The starting design is an 88-residue, three-helix minibinder set against the translationally-controlled tumor protein homolog. All structures and binding effects here are computed, not measured.

Target: MLLYTDILSGDEMISDAYDLTLVDDVIYEADCAMITLGATAVNTGANASAEEAEEDLEDGEQKVNNVVNSFRLTATSFDKKSFLTYLKGYMKEIKTKLQETNPDRVAAFEKGAQTFAKKVVANFKDYEFYTGESMNPDGMIALLNYREDGTTPYFSFWKDGLKEVKL

Starting binder: GKKSPYEMLVEFPAEFESRLRNMMIRLMRKLREKIEELKRKGKEGLIPEAVIEFLKQVIIEAYEIMVDILIEMLYKEEYEEMIREVTQ

Backbone model:
């Protein structure tokens, strides 16, 4: 199993239990699912089944995102200005590491980051923001959105902010 | 440069449609979730009010999207510099 950790915080963010699709050359997208807790829900780190659909929800049950539950991600909030302020510092940290490990990638990272940042700002209300377990203010912020079907959630993670850990 | 203010105004309908579509997908999902919550709690009588609040929110956010796009086009240089400063 490959675990992906935040290179800045060390927090566990995602694993190869999820199919990661590269977008804009800088973002891994992972389709995820809403699961039900408090009834018979499975709360392990594996990709959860969609059979725990909302229509069977009883009183006292709650729906949670399977990635959030498995990797103990914590919801946080931003407005456009605070997000861009955070992102500027984060981009600087990632570029510093890229200059040391893969300097030829820095230009591609900047270009892809510009494209992604524009998309997030243009559609800002569509995104929900999550820290890793440690809630490190300088660490990666994972972004949650929904596919065009309106029902499939997906997370976005910075490719260059993740480190593979073989378990 | 690459795009003048005139060229951005030509692109306004496509950009507005794209953001409006994303907004509607999100607001419809939230309305569905609210309706399911009301049914689960035996409060179906409040569904019409939830629909009215949804429609109000659609109007508010569509207006905000229109304003955002127009500001981005009218102040394109400042907007592009802001994004570059973040990602440089």
């Amino acid at each position: 199993m490959l675990l992906y950790t935040d290179i800045l915080s060390g927090d566990e963010m995602i694993s190869d239990a999820y199919d990661l699709t590269l977008v804009d050359d800088v973002i891994y997208e992972a389709d995820c699912a809403m699961i039900t807790l408090g009834a018979t829900a499975v709360n392990t780190g594996a990709n959860a089944s969609a059979e725990e659909a909302e229509e069977d929800l009883e009183d006292g049950e709650q729906k949670v995102n399977n990635v959030v539950n498995s990797f103990r991600l914590t919801a946080t909030s931003f407005d456009k200005k605070s997000f861009l302020t955070y992102l500027k510092g984060y981009m600087k940290e990632i570029k510093t590491k890229l200059q040391e490990t893969n300097p030829d990638r820095v230009a591609a990272f900047e270009k892809g980051a510009q494209t992604f940042a524009k998309k997030v700002v243009a559609n800002f209300k569509d995104y929900e923001f999550y820290t890793g377990e440690s809630m490190n203010p300088d660490g990666m912020i994972a972004l949650l959105n929904y596919r065009e079907d309106g029902t499939t959630p997906y997370f976005s993670f910075w490719k260059d902010g993740l480190k593979e850990v073989k378990l | 440069g690459k795009k003048s203010p005139y060229e951005m105004l030509v692109e306004f309908p496509a950009e507005f449609e794209s953001r409006l579509r994303n907004m509607m997908i999100r607001l419809m999902r939230k309305l569905r979730e609210k309706i399911e919550e009301l049914k689960r709690k035996g409060k179906e009588g409040l569904i019409p009010e939830a629909v009215i609040e949804f429609l109000k929110q659609v109007i508010i956010e569509a207006y905000e999207i229109m304003v955002d796009i127009l500001i981005e086009m009218l102040y394109k240089e400042e907007y592009e510099e802001m994004i570059r400063e973040v990602t440089q």

The binder's first helix lies along target A122, N123, K125 and D126, reaching Y146 and E148. Its second forms salt bridges with target K80 and K125. Its third rests on target L84, L87, Q114 and K118.

## Mutant 1: R26->K + R40->T

Binder R26 nestles against target K125 and D126, hydrogen-bonding to the K125 backbone and forming a salt bridge with D126. Binder R40 touches target L57. Does R26->K + R40->T change the hold?

Result: Yes, predicted binding is far worse, with no reliable pose. Lysine keeps the charge but may not reproduce arginine's hydrogen bonding, though neither substitution is isolated here.

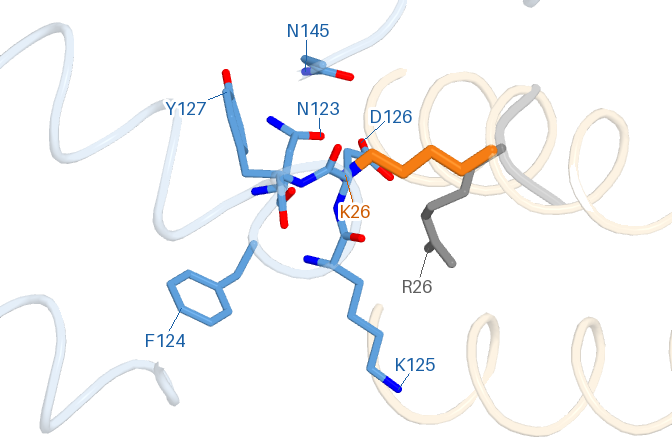
R26->K overlaid on the earlier pose, old side chain gray and new orange, with target residues including K125 and D126 blue. Here and below, any dashes link polar atoms that lie close in one sampled model; the text goes by what most predictions agree on, which may be fewer bonds.

## Mutant 2: R26->Q + R29->Y

Binder R26 pairs with target D126, and binder R29 leans on target Y146. Does binding survive R26->Q + R29->Y intact?

Result: No, it is predicted to weaken sharply, and the binder's placement becomes uncertain. Losing either arginine's charge or shape could be responsible.

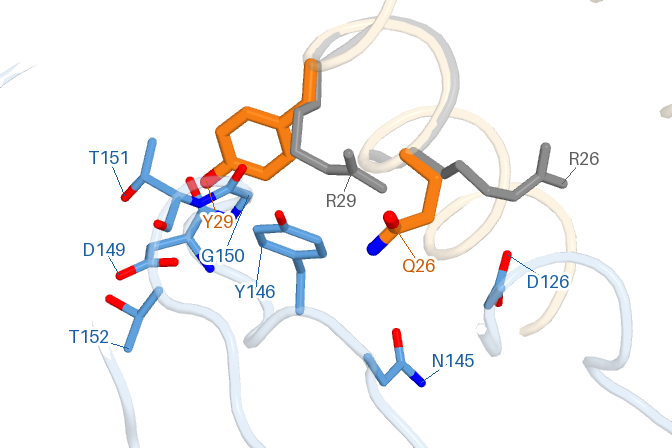
R26->Q + R29->Y overlaid on the earlier pose, near target D126 and Y146.

## Mutant 3: E15->I + E61->F

Binder E15 grazes target A122, while binder E61 rests against target K125. Is E15->I + E61->F predicted to improve on the best design so far?

Result: No, it is a large predicted step backward, without a dependable pose. Hydrophobic replacements may suit these sites poorly, but their separate effects are unknown.

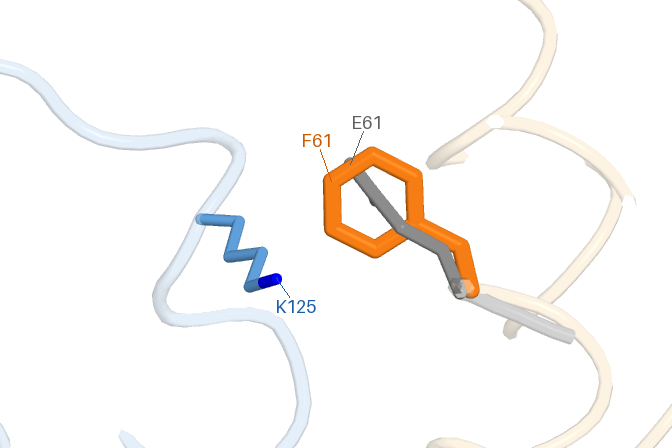
E61->F overlaid on the earlier pose, beside target K125.

## Mutant 4: R26->Q + E33->L

Binder R26 grips target K125 and D126, whereas binder E33 has no lasting contact. With R26->Q + E33->L, does the binder hold on differently?

Result: Yes, it loses much of its predicted hold and finds no clear placement. Neutral glutamine cannot form the salt bridge, a plausible cause, although the leucine may contribute.

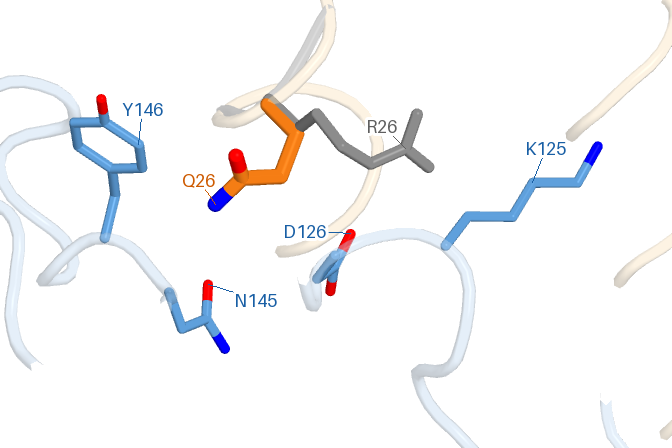
R26->Q overlaid on the earlier pose, near target K125 and D126.

## Mutant 5: R40->K

Binder R40 sits against target L57. Does binding survive R40->K?

Result: Yes, predicted binding is about the same. The lysine skims target E58, and binder E61 leaves target K125, suggesting neither original contact is essential. The starting design stays.

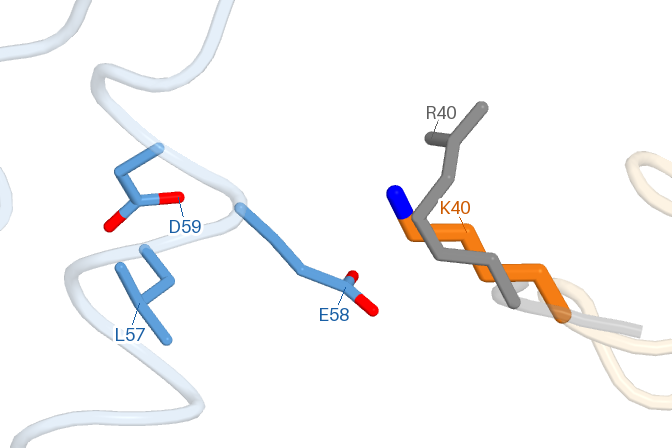
R40->K beside target L57, E58 and D59.

## Mutant 6: E80->D + R84->Q

In the third helix, binder E80 forms a salt bridge with target K118, and binder R84 brushes target Q114. Is E80->D + R84->Q an improvement?

Result: No, the prediction is roughly equal, and neither is kept. Both contacts persist, so a shorter acid seems sufficient. Binder E85 gains a salt bridge to target K88, perhaps offset by binder K76 approaching the similarly charged target K118.

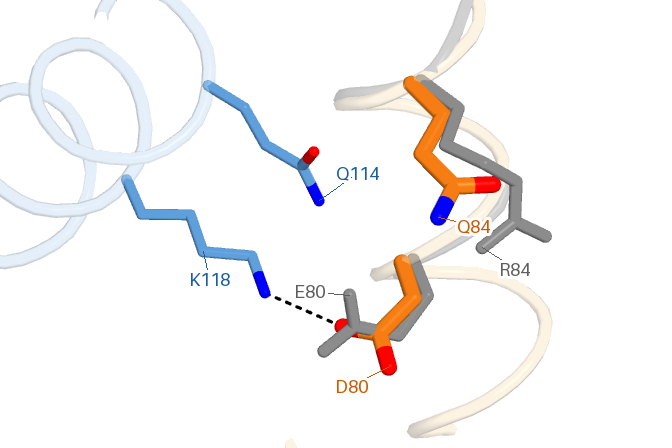
E80->D + R84->Q beside target Q114 and K118.

## Mutant 7: R26->H

Binder R26 engages both the target's K125 backbone and its D126 side chain. Does R26->H alone alter the hold?

Result: Yes, modelled binding falls steeply, leaving no trustworthy pose. Histidine is shorter and mostly neutral, so it probably cannot satisfy both partners.

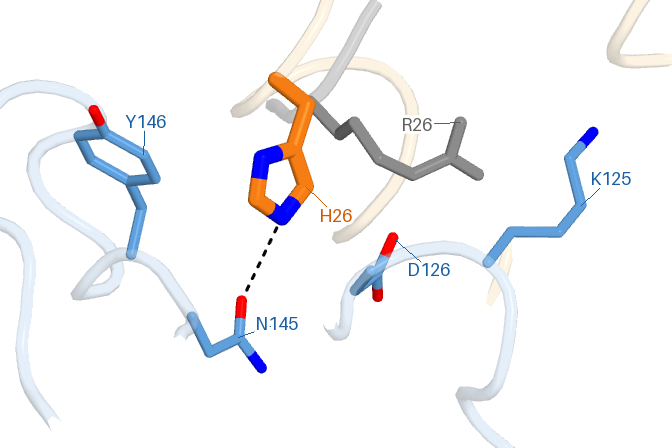
R26->H near target K125 and D126.

## Mutant 8: R29->M

One helical turn along, binder R29 lies against target Y146. Does binding come through R29->M intact?

Result: No, it is predicted to be far weaker, with the pose unresolved. Methionine offers length without charge, suggesting this site beside an aromatic ring favors arginine's flat, positive tip.

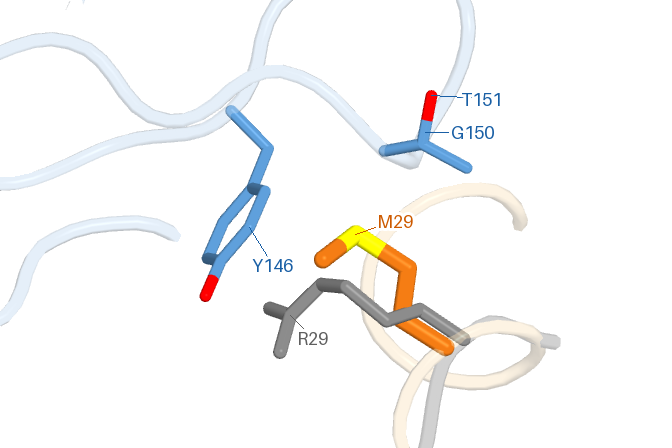
R29->M overlaid on the earlier pose, near target Y146, G150 and T151.

## Mutant 9: E33->P + R84->M

Binder E33 has no regular target partner, and binder R84 only grazes target Q114. Does E33->P + R84->M beat the best design so far?

Result: No, predicted binding is much worse, and no convincing pose emerges. Proline may disrupt the helix carrying binder R26 and R29, though the methionine cannot be ruled out.

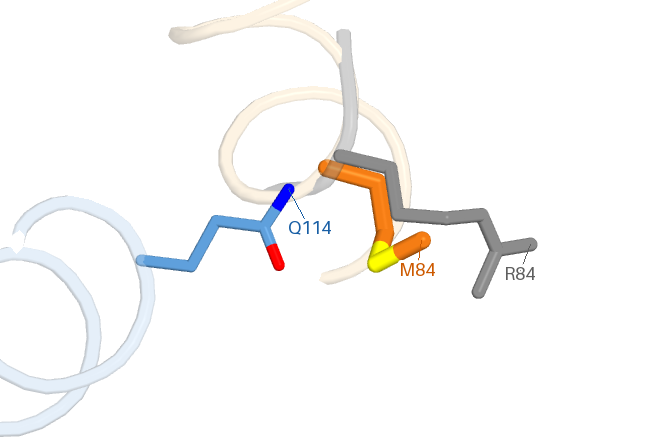
R84->M beside target Q114.

## Mutant 10: I25->R + V86->W

Binder I25 touches target E148, and binder V86 tucks against target L84 and L87. If we swap in I25->R + V86->W, does the grip change?

Result: Yes, the predicted grip weakens. The arginine keeps touching target E148 and adds a hydrogen bond to its backbone. The tryptophan retains target L84 but trades L87 for K88. Its bulk may fit poorly, although either substitution could be responsible.

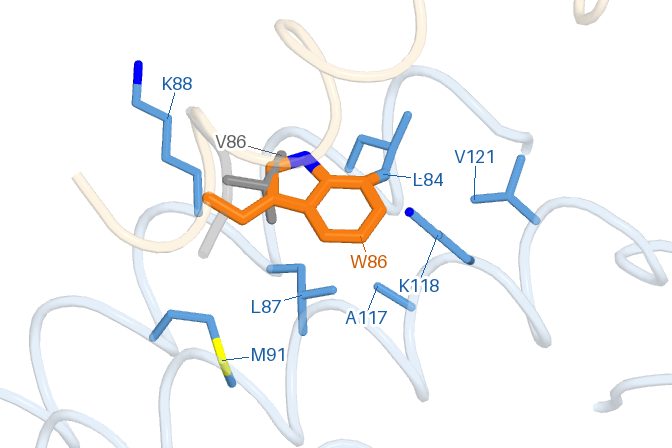
V86->W among target residues including L84, L87 and K88.

## Mutant 11: E15->D + E80->H

Binder E15 skims target A122, and binder E80 pairs with target K118. Does binding withstand E15->D + E80->H?

Result: No, computed binding weakens. The aspartate has no stable contact, and the histidine scarcely reaches target K118. The lost salt bridge is the likelier cause, though it is not tested alone.

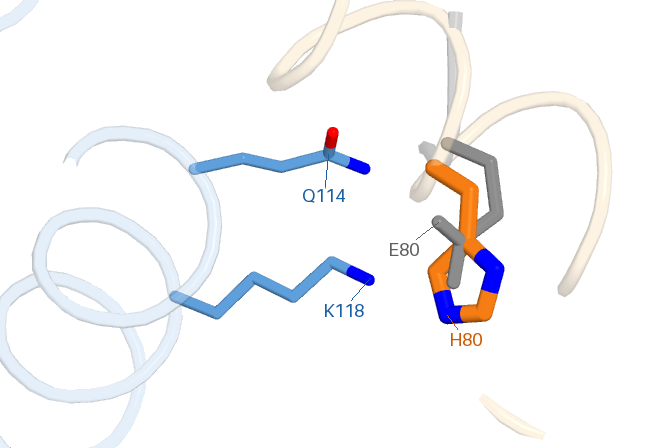
E80->H near target Q114 and K118.

## Mutant 12: R29->W

Binder R29 rests on target Y146. Is R29->W predicted to be an improvement?

Result: No, it is a major predicted setback, with no reliable placement. Like methionine, tryptophan lacks arginine's charged tip, and a large ring apparently cannot compensate.

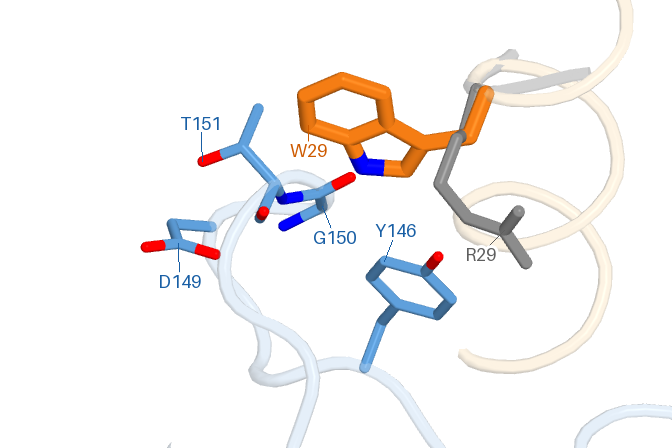
R29->W overlaid on the earlier pose, near target Y146 and D149.

## Mutant 13: P48->E

Binder P48, in the second helix, makes no sustained contact with the target. Does P48->E change the hold?

Result: Yes, it is predicted to hold better and becomes the best design so far. The glutamate has no steady partner either, but binder R32 gains a hydrogen bond to the target G150 backbone, while binder E61 leaves target K125. Replacing proline may steady the helix and help indirectly.

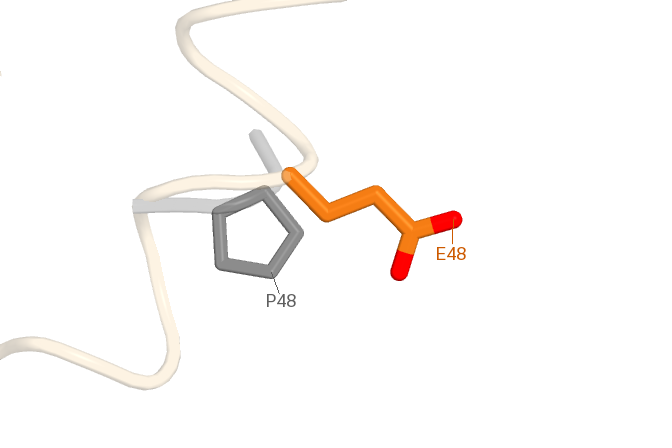
P48->E, with no target residue close enough to draw.

## Mutant 14: R26->K + R40->K

In the design carrying E48, binder R26 still holds target K125 and D126, while binder R40 just brushes target L57. Does binding survive R26->K + R40->K?

Result: No, predicted binding drops sharply and the pose shifts. Binder K26 keeps the backbone hydrogen bond but loses the salt bridge. Binder N22 switches from target N123 to D126, binder I25 from target E148 to G150, and binder R19 leaves target A122 to approach the positive target K80. Since R40->K alone changes little in the starting design, position 26 is the likely cause.

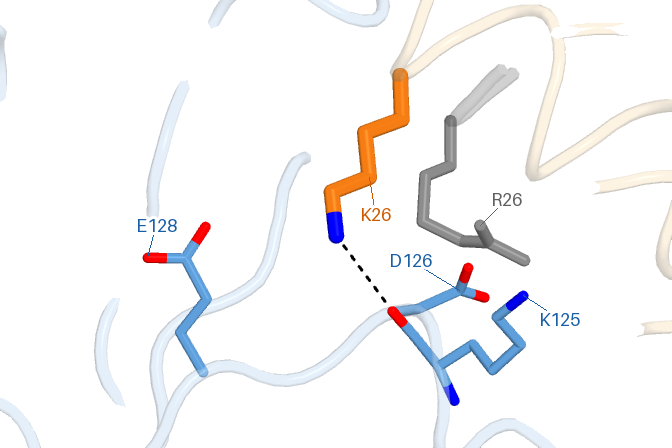
R26->K near target K125, D126 and E128.

## Mutant 15: R40->Y

Binder R40 makes only glancing contact with target L57. Does R40->Y improve on the best design so far?

Result: No, the prediction is about level, so arginine stays. The tyrosine settles against target E58, while binder R84 loses its packing against target Q114. Position 40 again appears tolerant.

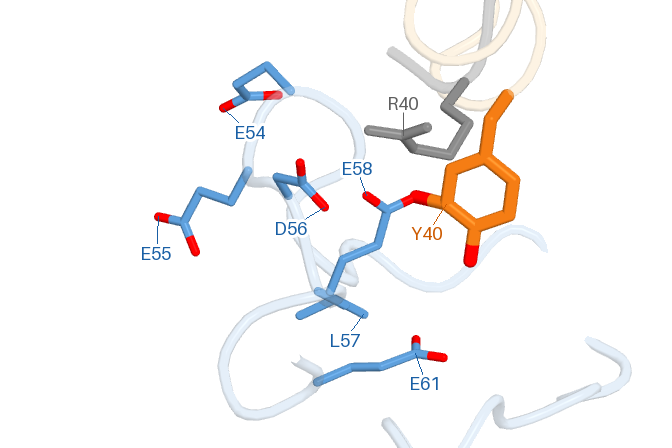
R40->Y near target residues including L57 and E58.

## Mutant 16: R26->E + R40->L

Binder R26 pairs with target D126, and binder R40 grazes target L57. With R26->E + R40->L, does the binder hold on differently?

Result: Yes, the predicted hold is far poorer, with no dependable pose. Glutamate would put a negative charge beside target D126, probably turning attraction into repulsion. The leucine's share is unknown.

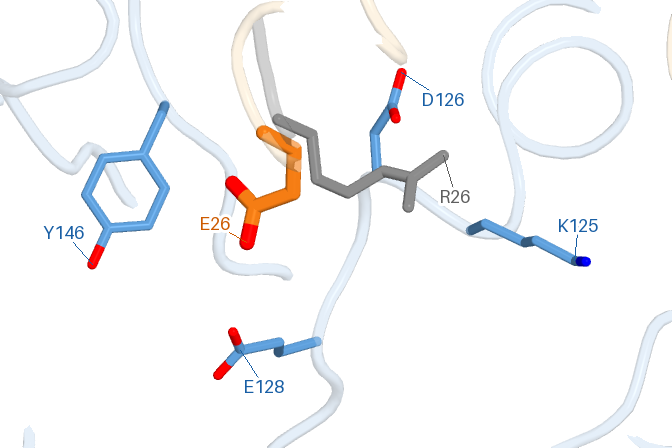
R26->E overlaid on the earlier pose, near target K125, D126 and E128.

## Mutant 17: E11->D + E85->S

Binder E11, in the first helix, has no consistent target contact. Binder E85, in the third, lightly touches target K88. Does binding survive E11->D + E85->S intact?

Result: Yes, and it is predicted to improve, so both substitutions are kept. The aspartate still lacks a steady partner and the serine only brushes target K88, so the contacts do not explain the gain.

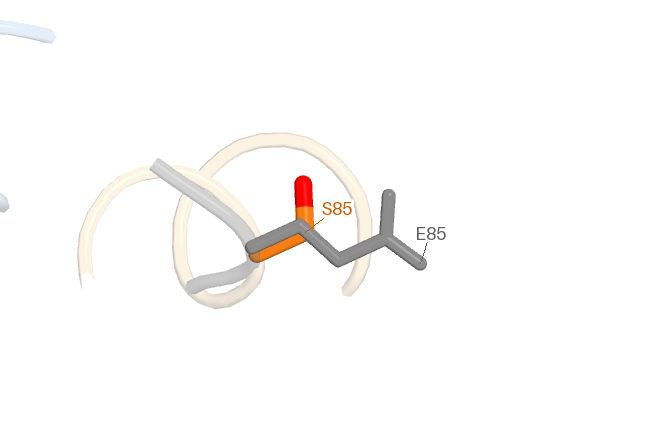
E85->S, with no target residue close enough to draw.

## What the predictions favor

The best design overall carries E11->D + P48->E + E85->S. It has a confidently modelled interface and is predicted to bind better than the start.

Final binder: GKKSPYEMLVDFPAEFESRLRNMMIRLMRKLREKIEELKRKGKEGLIEEAVIEFLKQVIIEAYEIMVDILIEMLYKEEYEEMIRSVTQ

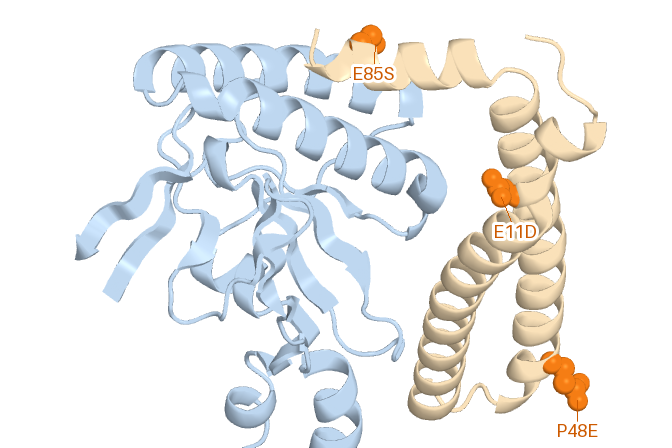
The final complex, target pale blue and binder pale orange, with the substituted side chains as orange spheres.

Above all, the predictions favor two arginines on the binder's first helix: R26 for target K125 and D126, and R29 for target Y146. Every mutant replacing either fares far worse. Around them, binder R21 and I25 meet target E148, and binder N22 hydrogen-bonds to target N123.

Acidic side chains answer the target's lysines: binder E64, D68 and E80 pair with target K125, K80 and K118, respectively. Only position 80 is varied, and either acid appears acceptable there. Hydrophobic binder M82 and V86 cover target L84 and L87, while binder I83 lies against target Q114 and K118.

The predicted gains come from positions with little or no direct contact, leaving this core in place. The predictions argue against replacing either key arginine. More tentatively, because the substitutions come in pairs, they also disfavor proline at binder position 33, hydrophobic residues at 15 and 61, arginine at 25 with tryptophan at 86, and losing the acid at 80.